Designing a nanobody against an ArnR1-like winged helix-turn-helix protein

The target is an ArnR1-like winged helix-turn-helix domain-containing protein from the TACK group.

Target sequence: MVDAMERRTRYDIYSDILETILRKGVSGITRISYGANLPVDRAKRAVAFLAERCLVKEEEYGGTRGYRLTARGGEFLQALKTVKKYLDSGLEE

Starting nanobody, numbered sequentially along its chain: QVQLVESGGGLVQAGGSLRLSCAASGSTISNYDMGWYRQAPGKQRELVAAIFSNGFILYADSVKGRFTLSRDNAKNTVYLQMNSLKPEDTAVYYCNVYSSRSYWGQGTQVTVSS

Here is the predicted structure of the unmutated complex.
């Protein structure tokens, strides 16, 4: 059994990844790993999941692989923020 | 090749308004992802507002309800209407256009005095 230590949910992780990408416009895996506080292998897996669902898209920039939010990814991030408001505070903003 | 010229920055009192413009030349911007970013002294650049090629618009939480992004395809220009300005909005504002690569303007200074 995992101890009752506070951990991010899967949706918290997706939100952190998408915000990291959005904040810079495009981000490679290393920056995503750092910005979302994830090991590189977990960041790669999470980004692959998001890409499979067309929430981010892979693009080359400066000779390296990067990721950018799609329009659907932007809508998804907004939806995640909305859900979090209901679950964390119980108050309308 | 896309060239971007920002304008409309300046000094304004808190509570005031400014309208930033980003005029593009060298390509039609109606099908591109576009946005405004800002960088305050000692801080990292951050997104202010973006409009995606499908028309969806996203705002940073700090500016929602105060700033409005719009696009005028006839003038090949995007606008950022900034209302209810606060001192923390002080920054250099950069226009960004993305197609196959990013294009950035030179920046326009916005200073909000208390």
């Amino acid at each position: 059994m995992v101890d009752a230590m506070e951990r991010r949910t899967r949706y918290d992780i997706y939100s952190d990844i998408l915000e990291t990408i959005l904040r810079k416009g495009v981000s490679g895996i290393t920056r995503i790993s750092y910005g979302a506080n994830l090991p590189v292998d977990r960041a790669k897996r999470a980004v692959a999941f998001l890409a499979e669902r067309c929430l981010v898209k892979e693009e080359e920039y400066g000779g390296t692989r990067g990721y950018r939010l799609t329009a659907r990814g932007g809508e998804f991030l907004q939806a995640l923020k909305t859900v979090k408001k209901y679950l964390d505070s119980g108050l309308e903003e | 090749q896309v060239q971007l010229v920002e304008s409309g920055g300046g000094l304004v009192q808190a509570g005031g308004s400014l309208r930033l413009s980003c005029a593009a030349s060298g390509s039609t911007i109606s099908n591109y992802d576009m946005g405004w970013y800002r960088q305050a002294p000692g801080k990292q650049r951050e997104l202010v507002a973006a409009i995606f090629s499908n028309g969806f618009i996203l705002y940073a939480d700090s500016v929602k309800g105060r700033f409005t992004l719009s696009r005028d395809n006839a003038k090949n220009t995007v606008y950022l209407q900034m209302n209810s300005l606060k001192p923390e909005d002080t920054a250099v504002y950069y226009c960004n256009v993305y197609s196959s690569r990013s294009y950035w303007g030179q920046g326009t200074q916005v200073t909000v005095s208390s």

All structures here are computed models of target and binder together, and every binding outcome is a prediction, not a measurement.

The first trial makes the swap Phe52→Trp in the binder's CDR2 loop, where the phenylalanine rests against target Thr70 and Ala71. The modelled interface improves, and this design becomes the reference, the best so far and the basis for further swaps. Trp52 keeps both contacts, reaches target Leu22 and Gly74, and forms a hydrogen bond to the backbone of target Leu69. The indole probably suits this site because it offers both a broader face and an NH donor, which phenylalanine lacks. The gain comes despite the loss of a hydrogen bond between binder Gln44 and target Lys24.

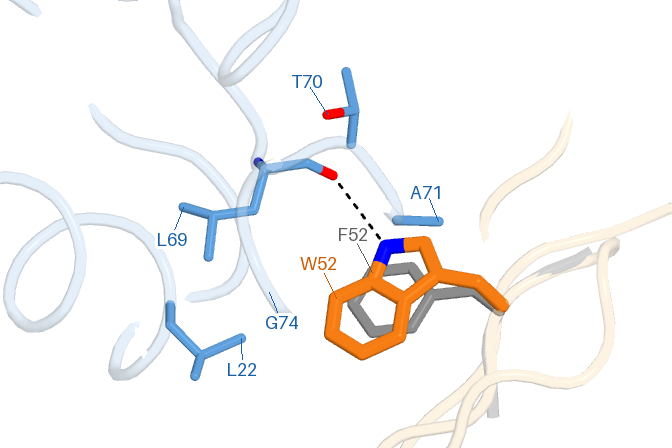
Phe52→Trp beside target Leu22, Leu69, Thr70, Ala71 and Gly74, with the old side chain in gray, the new one in orange and target residues in blue. In every panel, a dashed line is a polar contact in that particular model; only those that persist from model to model count as bonds in the text.

The second trial tests Ser100→Tyr in CDR3, at a serine with no lasting contact with the target. The calculation is essentially indifferent, so the reference stands. The tyrosine finds no steady partner either, and a larger side chain presumably adds little when it has nothing to lie against.

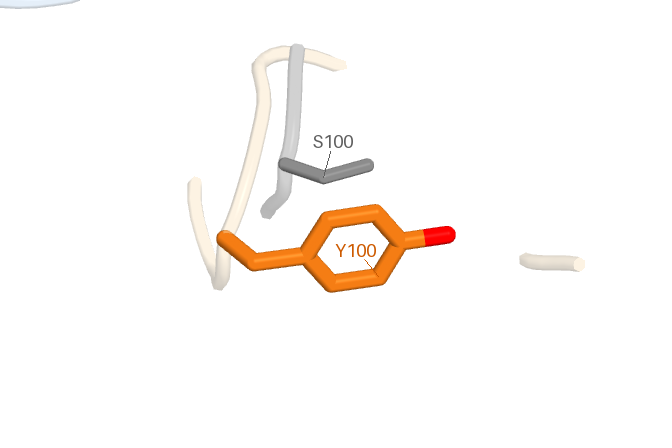
Ser100→Tyr, with no target residue near enough to be drawn.

In the third trial the swap is Tyr98→Leu, replacing a CDR3 ring that lies against target Glu59 and Arg68. The calculation favors the change, and Leu98 joins Trp52 in the reference. The leucine itself only grazes target Val26 and Arg68. Elsewhere, binder Gln44 regains its bond to target Lys24, Trp52 slips off target Leu22, and binder Asp61 comes near the like charge of target Glu19. These mixed changes do not clearly explain the gain, though removing the bulky ring may let the binder settle differently.

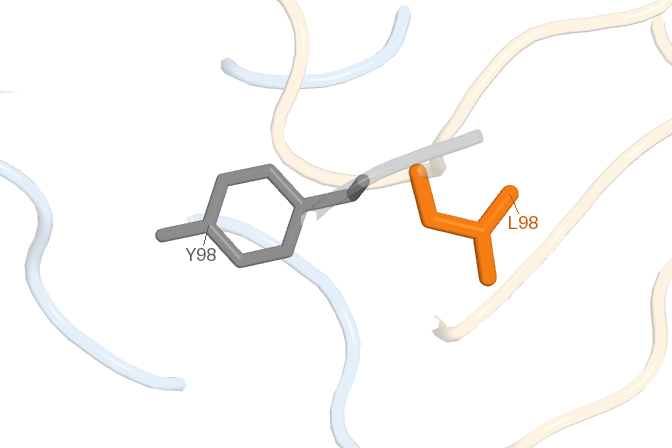
Tyr98→Leu, with the old binder laid onto the new pose and no target residue close enough to show.

The fourth trial combines Trp52→Phe + Phe56→Lys + Ser99→Lys. In the reference, Trp52 covers target Leu69, Thr70 and Ala71 and bonds to the Leu69 backbone, Phe56 in CDR2 lies on the target helix at Gly74 and Glu75, and Ser99 in CDR3 brushes target Val26 and Arg68. The modelled interface deteriorates sharply, and the swaps are discarded. No reliable binding arrangement emerges, so there are no new contacts to inspect. Giving up the indole undoes an earlier gain, and flexible, charged lysines may fit poorly at the other sites, but the trial cannot separate these effects.

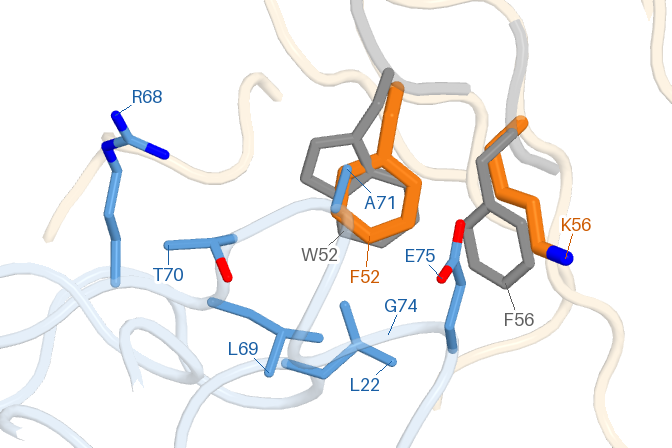
Trp52→Phe and Phe56→Lys, shown with target Leu22, Arg68 to Ala71, Gly74 and Glu75.

The fifth trial stays within CDR2, with Trp52→Met + Asn54→Met + Phe56→His. Trp52 and Phe56 hold the contacts just described, while Asn54 lightly touches target Ala71 and Glu75. This combination is strongly disfavored by the calculation, and the reference is unchanged. Again the model cannot place the binder with confidence. Methionine lacks the indole's flat face and hydrogen bond donor, and histidine is more polar than phenylalanine. Either could matter, as could the change at position 54.

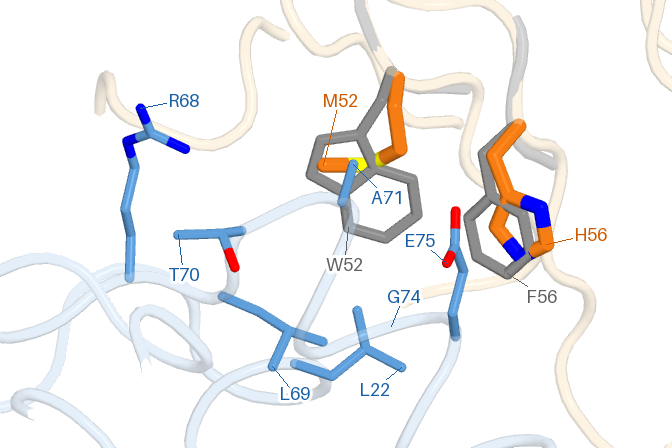
Trp52→Met and Phe56→His, with the variant laid onto the earlier pose near target Leu22, Arg68 to Ala71, Gly74 and Glu75.

The sixth trial changes only the ring that sits on target Gly74 and Glu75, through Phe56→Leu. Predicted binding is about the same, and the reference keeps its phenylalanine. Leu56 covers the same residues and also touches target Ala71. Glycine has no side chain, so it leaves an open patch on a helix, and the result suggests that an aliphatic group can cover this patch about as well as an aromatic one.

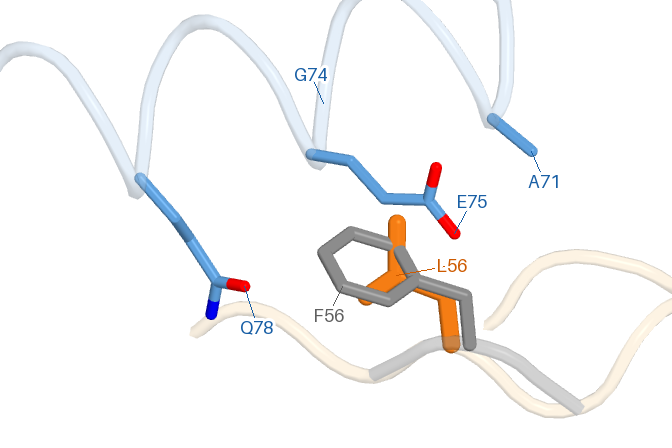
Phe56→Leu against target Ala71, Gly74, Glu75 and Gln78.

The seventh trial returns to Ser100→Tyr, now in a binder carrying Leu98, where the serine just reaches target Val26. This time the modelled interface improves, and Tyr100 enters the reference. The tyrosine nestles against target Val26, Tyr61, Thr64 and Arg65, and its backbone forms a hydrogen bond to target Glu59. Binder Leu98 also gains a backbone hydrogen bond to target Arg68. The only sequence difference from the second trial is at position 98, so leucine there appears to let CDR3 bring the new ring up to the target's strands. A swap that is neutral in one background can be worth repeating after a neighbor changes.

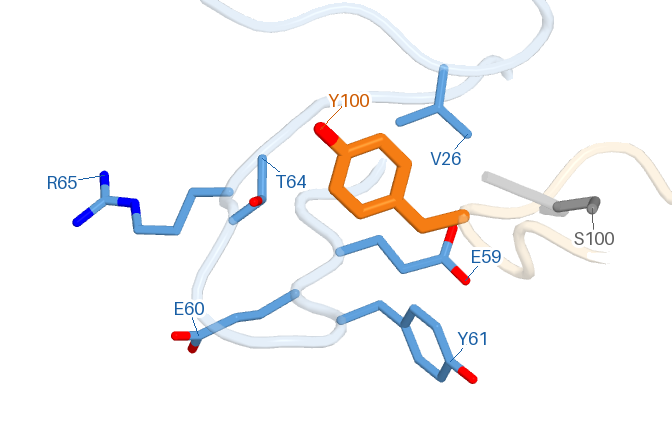
Ser100→Tyr among target Val26, Glu59, Glu60, Tyr61, Thr64 and Arg65.

In the eighth trial, Phe56→Asp replaces a ring that now lies along target Gly74, Glu75 and Gln78. The calculation disfavors it heavily, and Phe56 stays. The complex no longer has a dependable predicted arrangement. Aspartate would remove the nonpolar cover from the helix and put a negative charge beside target Glu75. Since leucine was tolerated here, the likely problem is polarity and charge rather than loss of aromaticity.

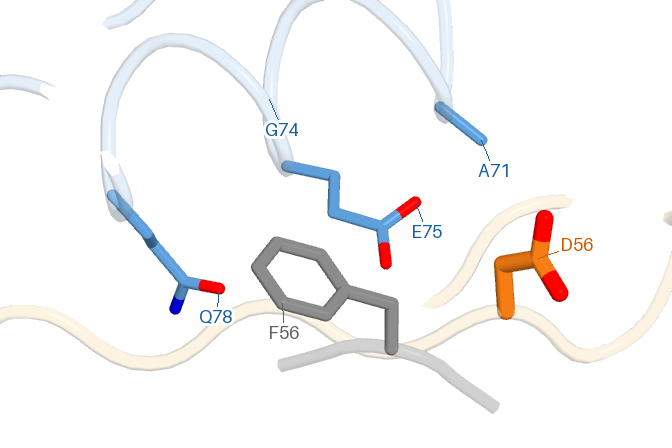
Phe56→Asp near target Ala71, Gly74, Glu75 and Gln78.

The ninth trial makes Ser99→Pro, at a residue in only glancing contact with target Val26, Glu59 and Arg68. The modelled interface deteriorates greatly, so the serine is retained. Pro99 still skims Glu59 and Arg68, but neighboring Tyr100 loses its packing on target Val26 and Tyr61 and its backbone bond to Glu59. Proline restricts the main chain and has no amide hydrogen, so it probably disturbs the loop shape that presents the tyrosine.

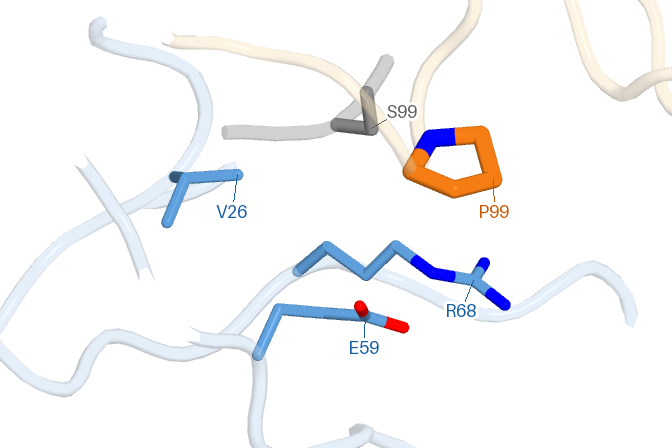
Ser99→Pro with target Val26, Glu59 and Arg68.

The tenth trial moves to CDR1 with Thr28→Asp, where the threonine has no stable contact with the target. The prediction hardly changes, and the swap is not kept. Asp28 also stays clear of the target, which is probably why a charge is tolerated here.

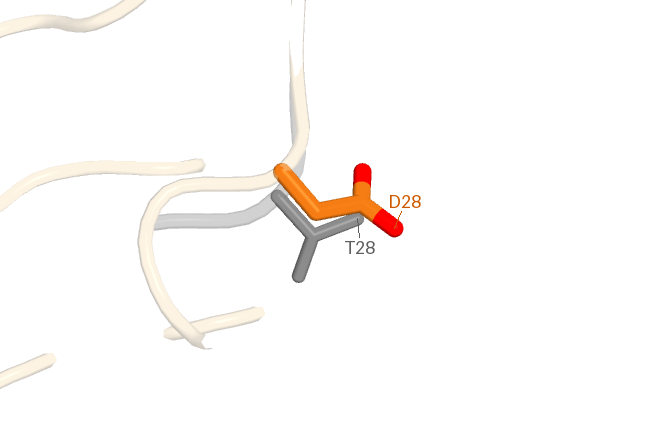
Thr28→Asp, with no target residue within drawing range.

The eleventh trial tests Met34→Ser, at another CDR1 residue that does not steadily touch the target. The swap is strongly disfavored by the calculation and is set aside. Ser34 makes no contact either, yet binder Leu47 loses a backbone-to-backbone hydrogen bond with target Arg23, and Tyr100 loses its bond to target Glu59. Binder Asp61 moves away from target Glu19, but this evidently does not compensate. Position 34 usually points into a nanobody's core, so shrinking it may, in this background, shift the surfaces that do meet the target.

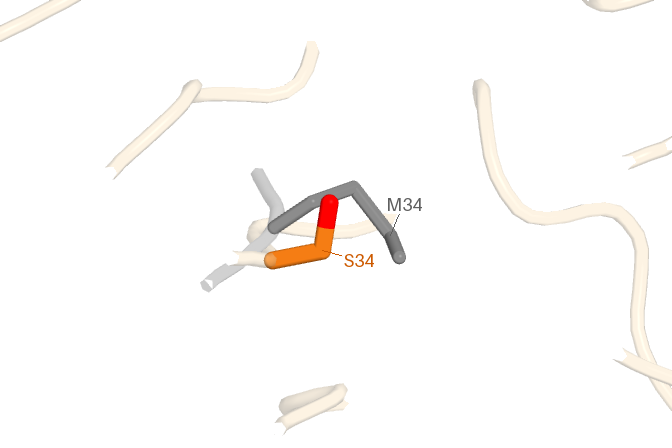
Met34→Ser, with no target residue nearby to draw.

In the twelfth trial, Ser53→Thr alters a CDR2 residue that sits next to Trp52 but has no regular target partner. The modelled interface neither gains nor loses appreciably, leaving the reference as it is. Thr53 likewise stays out of contact, and its extra methyl group seems to be easily accommodated.

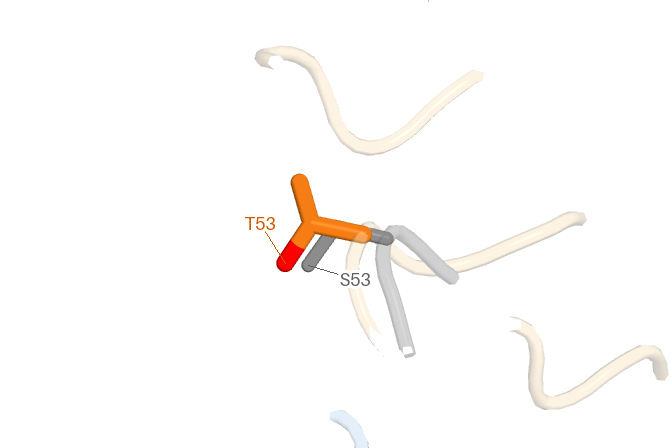
Ser53→Thr, with no target residue close enough to appear.

The thirteenth trial revisits the serine that brushes target Val26, Glu59 and Arg68, this time with Ser99→Val. The calculation disfavors it, though less severely than proline, and Ser99 remains. Val99 rests against target Glu59, but Tyr100 loses its backbone bond to that residue and its contact with target Thr64. Valine and proline thus both cost the same hydrogen bond, suggesting that a small, polar, less constraining residue at position 99 helps keep Tyr100 seated.

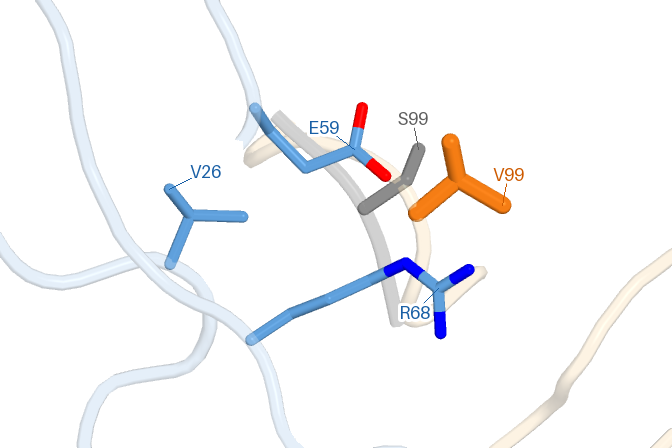
Ser99→Val beside target Val26, Glu59 and Arg68.

The fourteenth trial introduces Asn54→Trp, at the CDR2 asparagine that lightly touches target Ala71 and Glu75. The modelled interface deteriorates markedly, and the asparagine is kept. With no trustworthy placement of the binder, the cause is uncertain. The indole may be too large for a position so near the target helix, or the loop may rely on asparagine's ability to adopt tight turns.

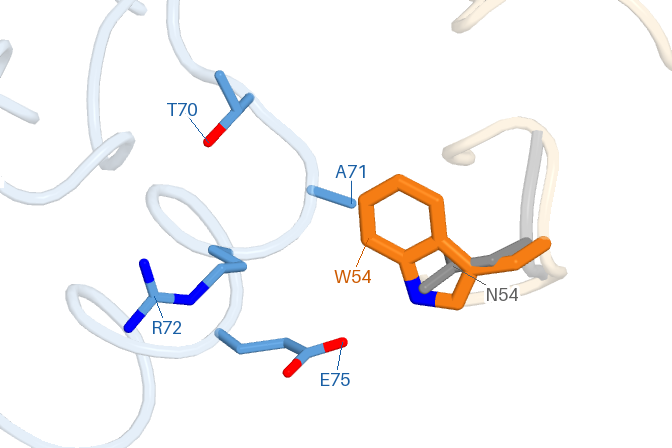
Asn54→Trp, with the variant laid onto the earlier pose near target Thr70, Ala71, Arg72 and Glu75.

The fifteenth trial combines Ile29→Leu + Met34→Ser + Ser53→Thr, changing CDR1 and CDR2 residues that all lack steady target contacts. The calculation favors the combination, and all three swaps pass into the reference. The new side chains also stay off the target, but the interface rearranges. Binder Tyr37, in the framework, gains hydrogen bonds to the backbones of target Leu22 and Gly25, and Leu98 settles onto Gly25. The bonds from binder Gln44 to target Lys24 and from binder Leu47 to target Arg23 disappear, as does the close approach of binder Asp61 to target Glu19.

Alone, Met34→Ser was strongly disfavored and Thr53 was neutral, while Leu29 has not been tested separately, so the credit belongs to the set. One possibility is that the accompanying swaps let the binder repack around Ser34 and present its framework differently.

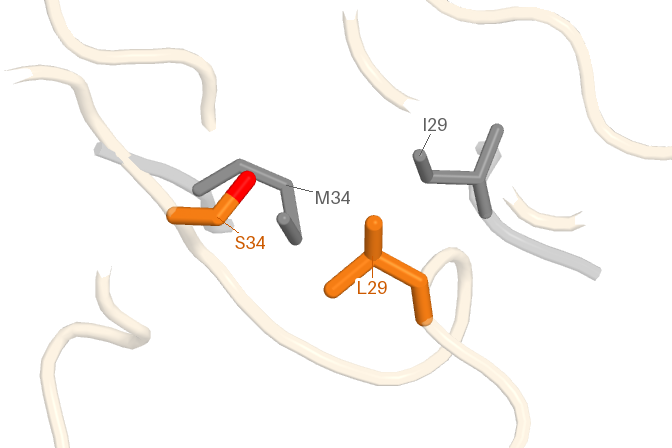
Ile29→Leu and Met34→Ser, with no target residue near enough to be shown.

The sixteenth trial makes Leu98→Val, shortening a residue that lies on target Gly25 and bonds through its backbone to target Arg68. The modelled interface deteriorates, and Leu98 is retained. Val98 touches both residues but lacks the hydrogen bond. Binder Tyr37 also loses its bond to Gly25, Ser99 loses a bond to target Glu59, and Tyr100 leaves target Val26. New contacts from binder Gln44 to target Arg23 and from binder Ser102 to the backbone of target Lys24 do not make up the difference. Leucine seems to have the right reach and shape, with tyrosine too bulky and valine too short or branched too near the main chain.

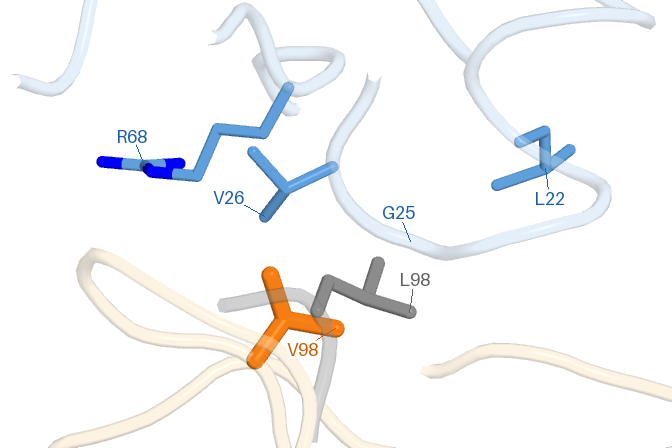
Leu98→Val with target Leu22, Gly25, Val26 and Arg68.

The best design overall is that of the fifteenth trial, carrying Ile29→Leu + Met34→Ser + Phe52→Trp + Ser53→Thr + Tyr98→Leu + Ser100→Tyr. Its interface is modelled with confidence, and its predicted binding is far better than that of the starting nanobody.

Its sequence is: QVQLVESGGGLVQAGGSLRLSCAASGSTLSNYDSGWYRQAPGKQRELVAAIWTNGFILYADSVKGRFTLSRDNAKNTVYLQMNSLKPEDTAVYYCNVLSYRSYWGQGTQVTVSS

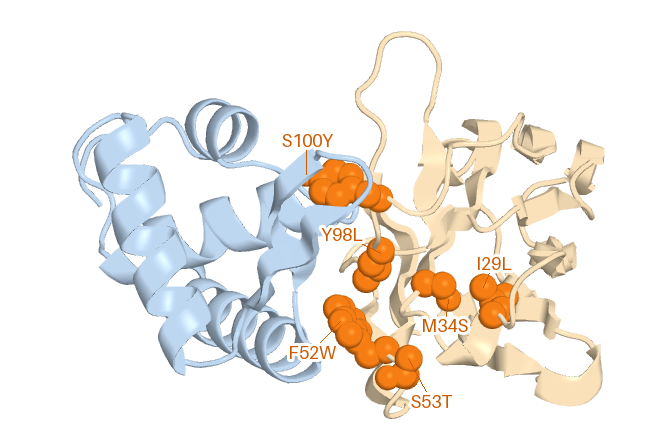
The whole final complex, with the target in pale blue, the binder in pale orange and side chains that differ from the start as orange spheres.

For this target, the predictions favor nonpolar cover from CDR2, supported by hydrogen bonds to the target's backbone. Binder position 52 does best with tryptophan, which spans target Leu22, Leu69 to Ala71 and Gly74 and bonds to the backbones of Leu69 and Thr70. Position 56 suits phenylalanine or leucine over target Gly74 and Glu75. In CDR3, the favored pattern is leucine at 98 against target Gly25, serine at 99 bonding to target Glu59, and tyrosine at 100 lying across target Val26 and the strand residues Glu59, Tyr61 and Thr64 to Gly66.

Around these, the best model has binder Tyr37 bonding to the backbones of target Leu22 and Gly25, and binder Asp33 forming a salt bridge with target Arg68. Binder Leu47, Leu58, Arg101 and Trp104 rest on target Leu22, Gln78, Tyr61 and Lys24, respectively, although none of these supporting positions was varied. The predictions argue against aspartate at 56, tryptophan at 54, valine at 98, proline or valine at 99, and serine at 34 without its accompanying swaps. They favor judging each side chain together with its neighbors, including those that never touch the target.